Mutations in a minibinder against a Bacillales ABC transporter

The starting design was a helical minibinder of 64 residues, modelled against an ABC transporter from Bacillales. No binding measurements stand behind this account; every structure and outcome is a prediction.

Target sequence, possibly a single domain of the protein: MPVLEVQNVTKQYKNGRGVENISFSIEQGEIFGLLGPNGAGKTTLMKCIVALCRPDQGDILINGYHVREQFEQAMQSVGTLISGVEAFDFLTAYENLHLVSRLYPSLEKGRIDEVLQWVGMEAHKHEKVKSFSTGMRQRLYLAAALLSSPTLVILDEPTNGLDIEGKLDFQELISRLAKEEGVTFILSTHLIDEVERLCNRIAILSKGKIIGEVAKSQLEEGQTFESFYMSKIRKGKEVNQDAELTK

Starting design: MTEEEYAERFKQIKKEYKGAEDDKEEVVKPLRKLNKEVLKQLGPDNPVYKEISDEIKGYHPGLF

The binder met the target with its second and third helices and the adjoining loops. Binder D22, E25 and D45 formed salt bridges with target R54, K47 and R102, respectively. Binder K36, L39, K40 and Y49 covered a hydrophobic patch made of target F88, F90 and L99. At the end of the binder's tail, F64 lay among target V85, E86, A87, V100, Y141 and A144. Each round was made from, and compared with, the best design so far, called the reference.

Round 1. The mutation was Y to F at position 49, in the third helix, where the tyrosine had rested against target L99. The variant was predicted to bind better and became the reference. F49 kept L99 and also reached target F88, while binder L63 gained packing against target V100. Without its hydroxyl, the ring probably suited this nonpolar patch better.

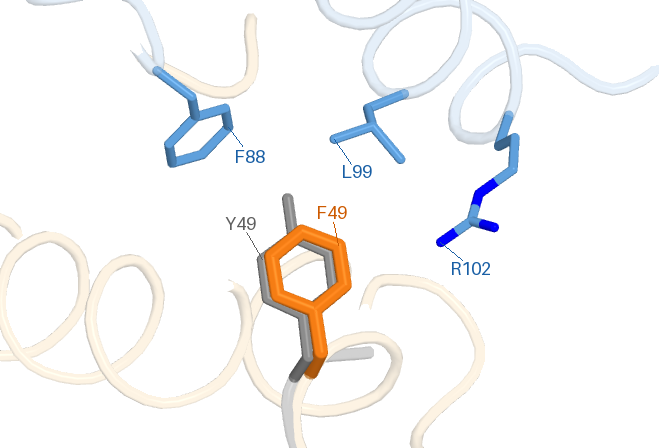
Y to F at position 49, with the old side chain in gray, the new one in orange, and target F88, L99 and R102 in blue. Throughout, dashed lines are the polar contacts of just the one model drawn; the text goes by what most predictions agree on, which may be fewer bonds.

Round 2. P to A at position 44 was paired with F to I at position 49. The loop proline had hydrogen-bonded through its backbone to target R102, and F49 had lain against target F88 and L99. Together they were predicted to weaken binding greatly, and neither was kept. A44 preserved the hydrogen bond, but I49 only grazed L99. A shorter, branched side chain may not span the patch, though losing proline's rigidity could also have contributed.

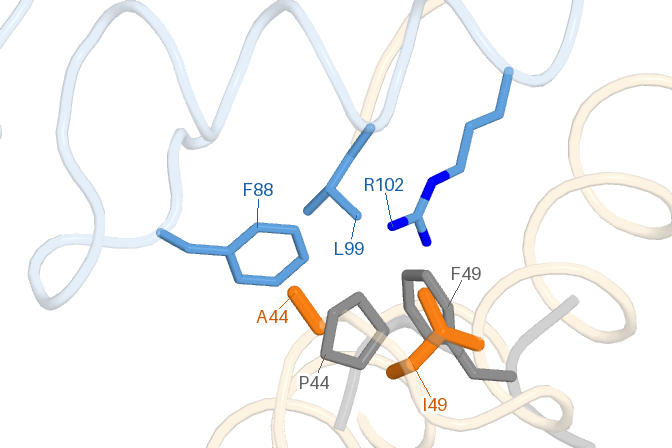
F to I at position 49 and P to A at position 44, with target F88, L99 and R102.

Round 3. N to S at position 46 altered a loop residue that had no lasting contact with the target. The mutation was predicted to be neutral, so the reference stood. Serine made no stable contact either, consistent with an exchange of small polar residues outside the interface.

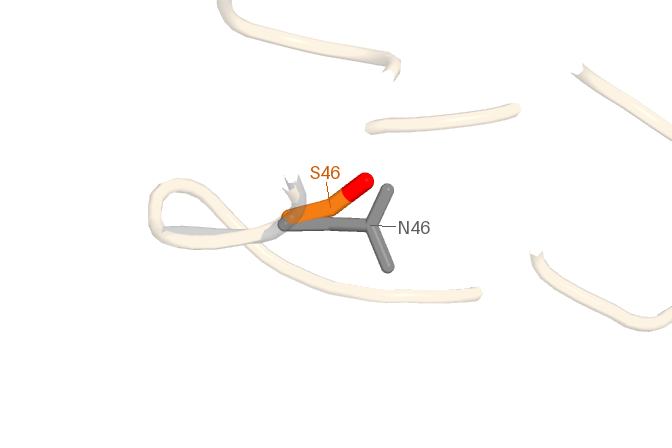
N to S at position 46, with no target residue near enough to show.

Round 4. This round combined E to Q at position 21 and K to L at position 24. The backbone of loop residue E21 had hydrogen-bonded to target R68. K24, in the second helix, had packed against target L52 and shared a backbone hydrogen bond with it, close to the like charge of R68. The variant was expected to be a weaker binder and was dropped. L24 retained both L52 interactions, while Q21 only brushed target R54 and R68. Any relief of charge repulsion was apparently outweighed, perhaps by the lost hydrogen bond.

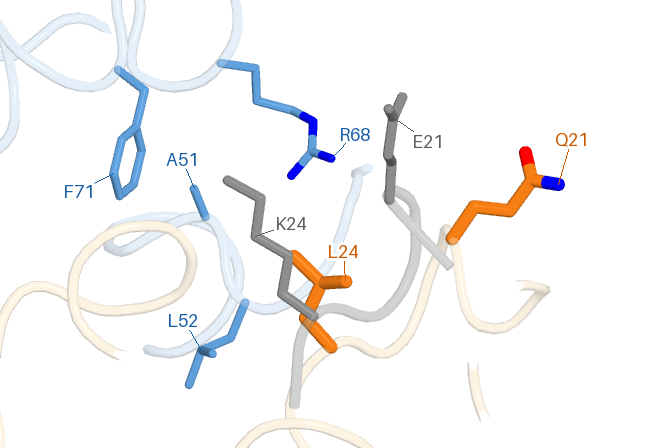
K to L at position 24 and E to Q at position 21, with target A51, L52, R68 and F71.

Round 5. E to Q at position 21 was made alone, at the residue whose backbone bonded to target R68. Predicted binding was essentially unchanged, and E21 stayed. This time Q21 kept the hydrogen bond. That suggested the setback in round 4 came from leucine at position 24, either alone or in combination with the glutamine.

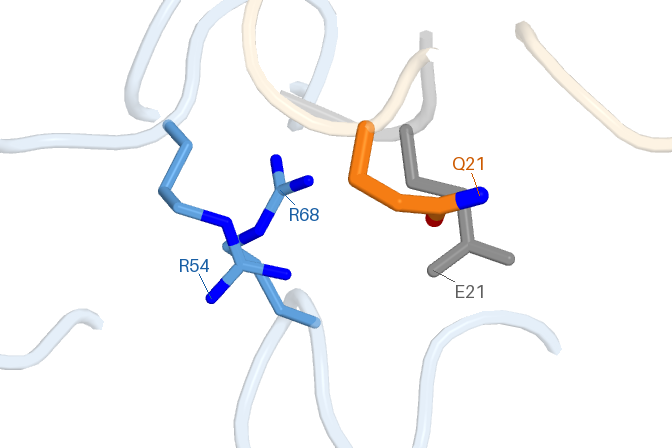
E to Q at position 21, with target R54 and R68.

Round 6. D to F at position 45 replaced the loop aspartate that formed a salt bridge with target R102. By the model, this design was far less likely to bind, and it was discarded. F45 made only glancing contact with the arginine. Aromatic rings can stack on arginine, but here the ring seemed to offer little in return for the lost charge pair.

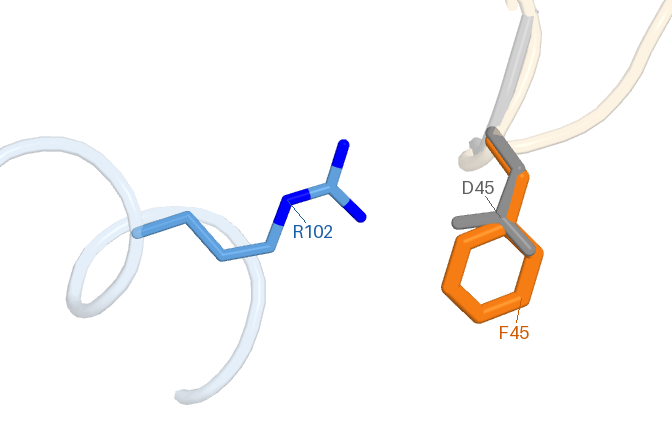
D to F at position 45, beside target R102.

Round 7. D to L at position 54, in the third helix, came with G to N at position 62, in the tail. D54 had lightly touched target L103, and G62 had skimmed target L103 and Y104. The pair was predicted to strengthen binding, and both mutations entered the reference. L54 remained marginal to L103, whereas N62 packed against target T80 and hydrogen-bonded to both its backbone and its side chain. Binder P61 also settled against T80. An amide can donate and accept hydrogen bonds, which offers a plausible explanation, but the two mutations were not separated.

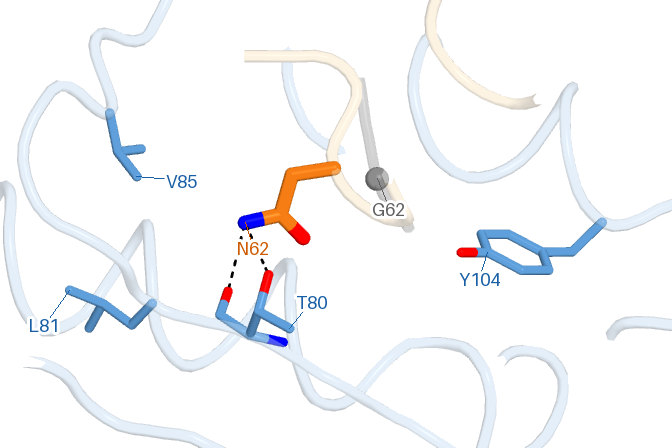
G to N at position 62, with target T80, L81, V85 and Y104.

Round 8. E to P at position 26 and V to L at position 27 changed neighbours in the second helix, neither in sustained contact with the target. The combination was predicted to be deleterious and was not kept. The new residues also lacked stable contacts, so contacts did not explain the result. Proline or the larger leucine might have disturbed the helix that presents binder K24 and E25.

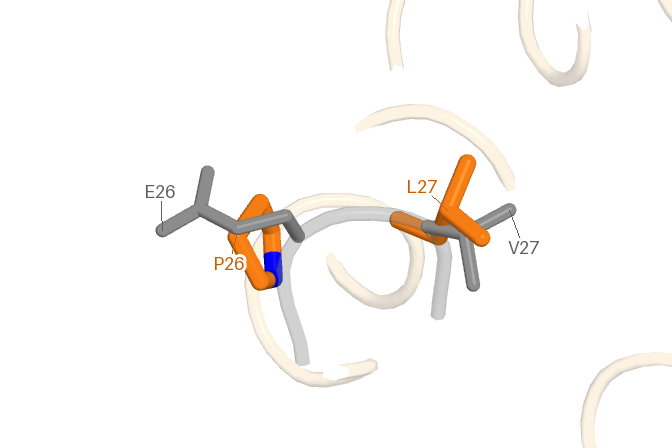
E to P at position 26 and V to L at position 27, with no target residue close enough to draw.

Round 9. L to V at position 54 accompanied L to N at position 63. L54 had just reached target L103, while L63, in the tail, had nestled among target F88, L99, V100 and L103. The variant was predicted to bind worse, leaving the reference in place. V54 made the same faint contact. N63 hydrogen-bonded to target Y104 but kept only V100 of its packing partners, and binder F64 lost its contact with target F88. A polar amide was probably a poor match for this hydrophobic cluster, although the valine may have shared the blame.

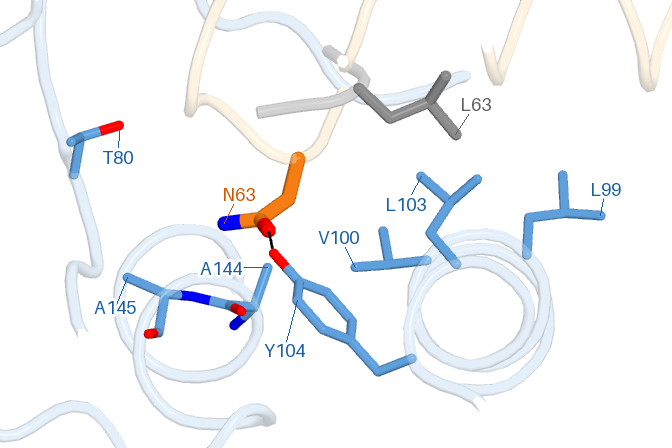
L to N at position 63, with target T80, L99, V100, L103, Y104, A144 and A145.

Round 10. The mutation was K to M at position 57, where the third-helix lysine had lain along target L103 and Y104. The result was expected to be a much weaker binder, so K57 was retained. M57 packed against L103 alone, and binder P61 and N62 both lost their packing on target T80. Although it formed no salt bridge, the lysine may have helped to position the tail.

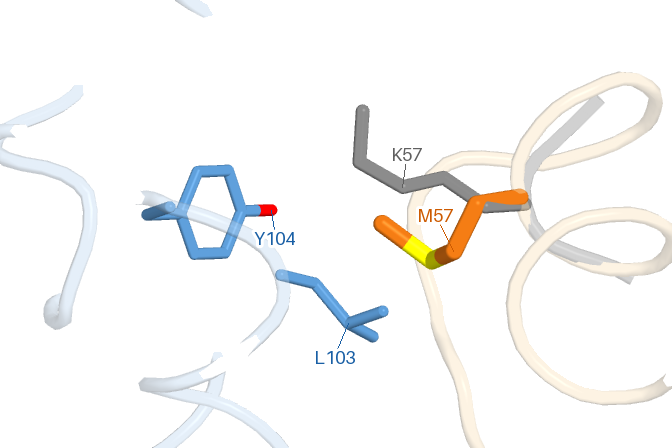
K to M at position 57, with target L103 and Y104.

Round 11. Two mutations fell in the third helix, I to V at position 52 and Y to R at position 59. I52 had no regular target partner, and Y59 had only skirted target V50, L52 and F71. The model left the design about as likely to bind as before, and neither was adopted. V52 likewise had no partner, and R59 lightly touched L52 and F71. Both positions appeared peripheral to the interface.

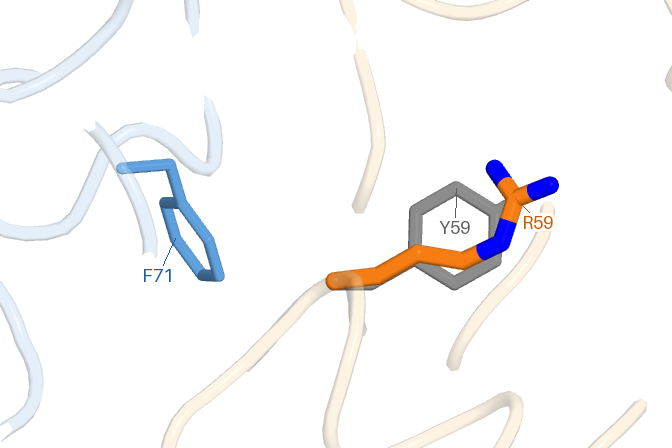
Y to R at position 59, near target F71.

Round 12. E to K at position 21 reversed the charge of the loop residue bonded to target R68. The predicted effect was neutral, and the reference was unchanged. K21 made the same backbone hydrogen bond. With glutamate, glutamine and lysine faring alike, the position seemed to contribute through its main chain.

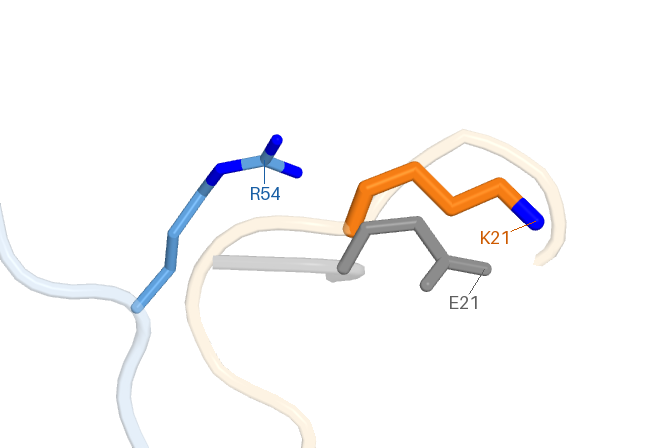
E to K at position 21, with target R54.

Round 13. D to E at position 22 lengthened a loop residue that had held target R54 by a salt bridge, packing and a hydrogen bond between backbones. The variant was predicted to bind about equally well and was not carried forward. E22 lost the packing but kept both polar interactions, which were probably the ones that mattered.

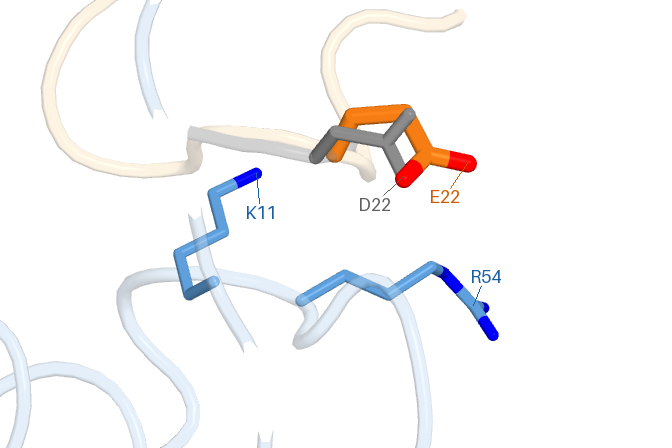
D to E at position 22, with target K11 and R54.

Round 14. L to F at position 39 was made in the second helix, where leucine had sat against target F88, F90 and L99. This was predicted to be strongly deleterious, and L39 stayed. F39 contacted target F88 and L91 but no longer F90 or L99. Binder K36 also left F90, instead packing against target E86 and bonding to its backbone. The rigid ring was probably too bulky for the site and shifted the helix on the patch.

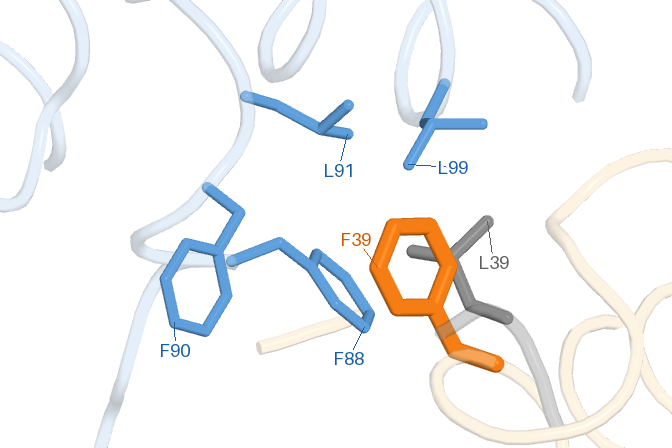
L to F at position 39, with target F88, F90, L91 and L99.

Round 15. L to M at position 39 replaced the same leucine between target F88, F90 and L99. Binding was predicted to weaken, though less than with phenylalanine, and the reference held. M39 kept all three partners and added target L91. However, binder K36 again moved from target F90 to E86, and binder F64 lost target F88. Flexible methionine may have fitted more easily than a ring while still displacing its neighbours.

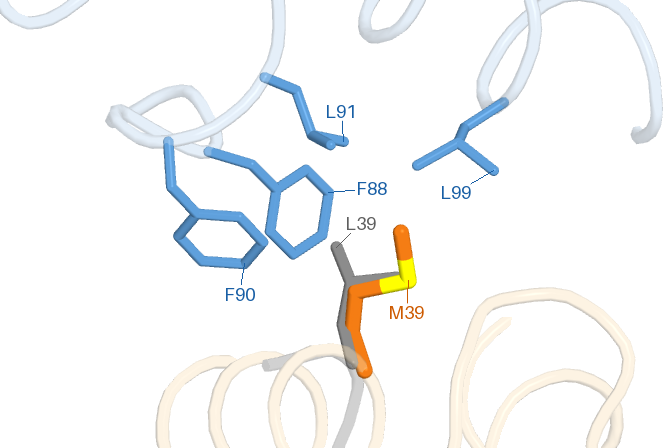
L to M at position 39, with target F88, F90, L91 and L99.

Round 16. D to Q at position 23 was combined with H to F at position 60. Loop residue D23 had made slight contact with target L52 and C53, and H60, in the tail, had leaned on L52. The design was less likely to bind, by the model, and was set aside. Q23 grazed only L52, while F60 kept L52 and added target I82. Binder P61 and N62 lost packing on target T80, and binder F64 lost target F88. The larger ring may have pulled the tail out of place, but its effect was not isolated.

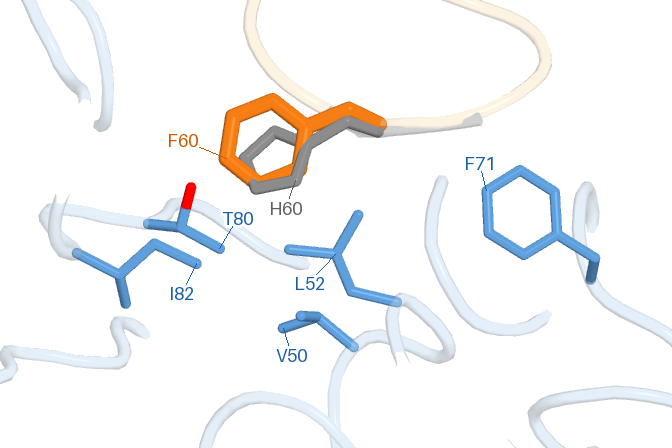
H to F at position 60, with target V50, L52, F71, T80 and I82.

Round 17. The tail received N to Y at position 62 and L to I at position 63. N62 had hydrogen-bonded to target T80, and L63 had contacted target F88, L99, V100 and L103. This variant was predicted to bind worse and was not adopted. Y62 gave up T80 for target L52, I63 lay against target V100, A144 and A145, and binder F64 lost target F88. The missing hydrogen bonds, the altered hydrophobic fit, or both could account for the outcome.

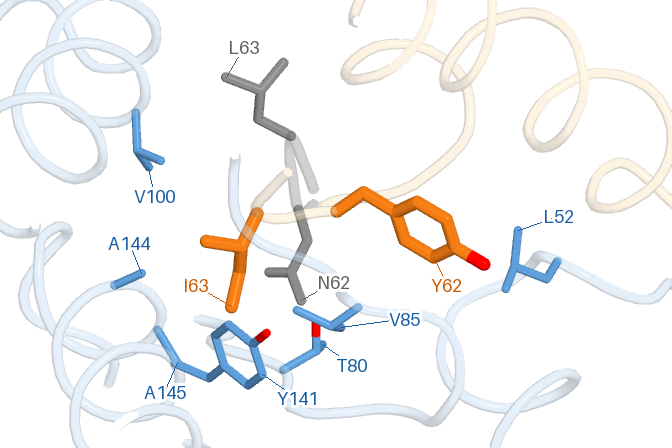
L to I at position 63 and N to Y at position 62, with target L52, T80, V85, V100, Y141, A144 and A145.

The best design overall came from round 7 and carried Y to F at position 49, D to L at position 54 and G to N at position 62. It was expected to be a much stronger binder than the start, and its interface was modelled with confidence.

Final design: MTEEEYAERFKQIKKEYKGAEDDKEEVVKPLRKLNKEVLKQLGPDNPVFKEISLEIKGYHPNLF

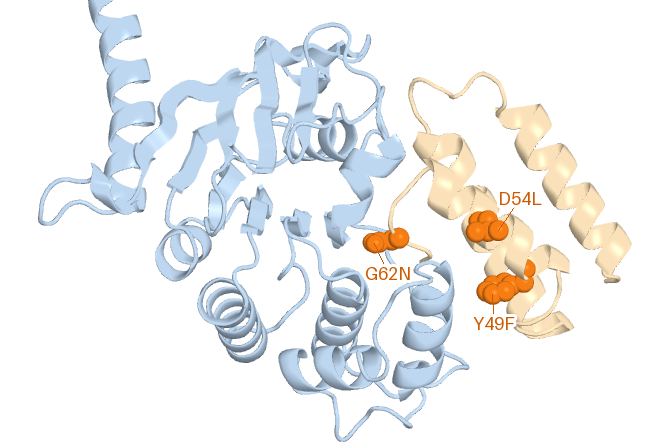
The whole final complex, with the target in pale blue, the binder in pale orange, and side chains that differ from the start as orange spheres.

The predictions favored a close hydrophobic fit over target F88, F90 and L99, with leucine at binder position 39 and phenylalanine at 49. In and near the tail, they favored designs with binder K57 along target L103 and Y104, N62 hydrogen-bonded to target T80, and L63 in the cluster around target V100. Binder F64 packed extensively beside them but was never varied. The preferred designs also had acidic residues facing the target's arginines: aspartate at binder position 45 for R102, and either aspartate or glutamate at 22 for R54. Binder positions 21, 46, 52 and 59 tolerated the mutations tried.

The predictions argued against bulkier or longer residues at binder position 39, an aromatic ring in place of D45, and methionine in place of K57. With less certainty, because the mutations came in pairs, they also disfavored leucine at 24, proline at 26, isoleucine at 49 and the replacements tried for H60, N62 and L63. A mutation that gained a contact of its own while loosening the binder's packing on target T80, F88 or F90 was repeatedly predicted to be a poor trade.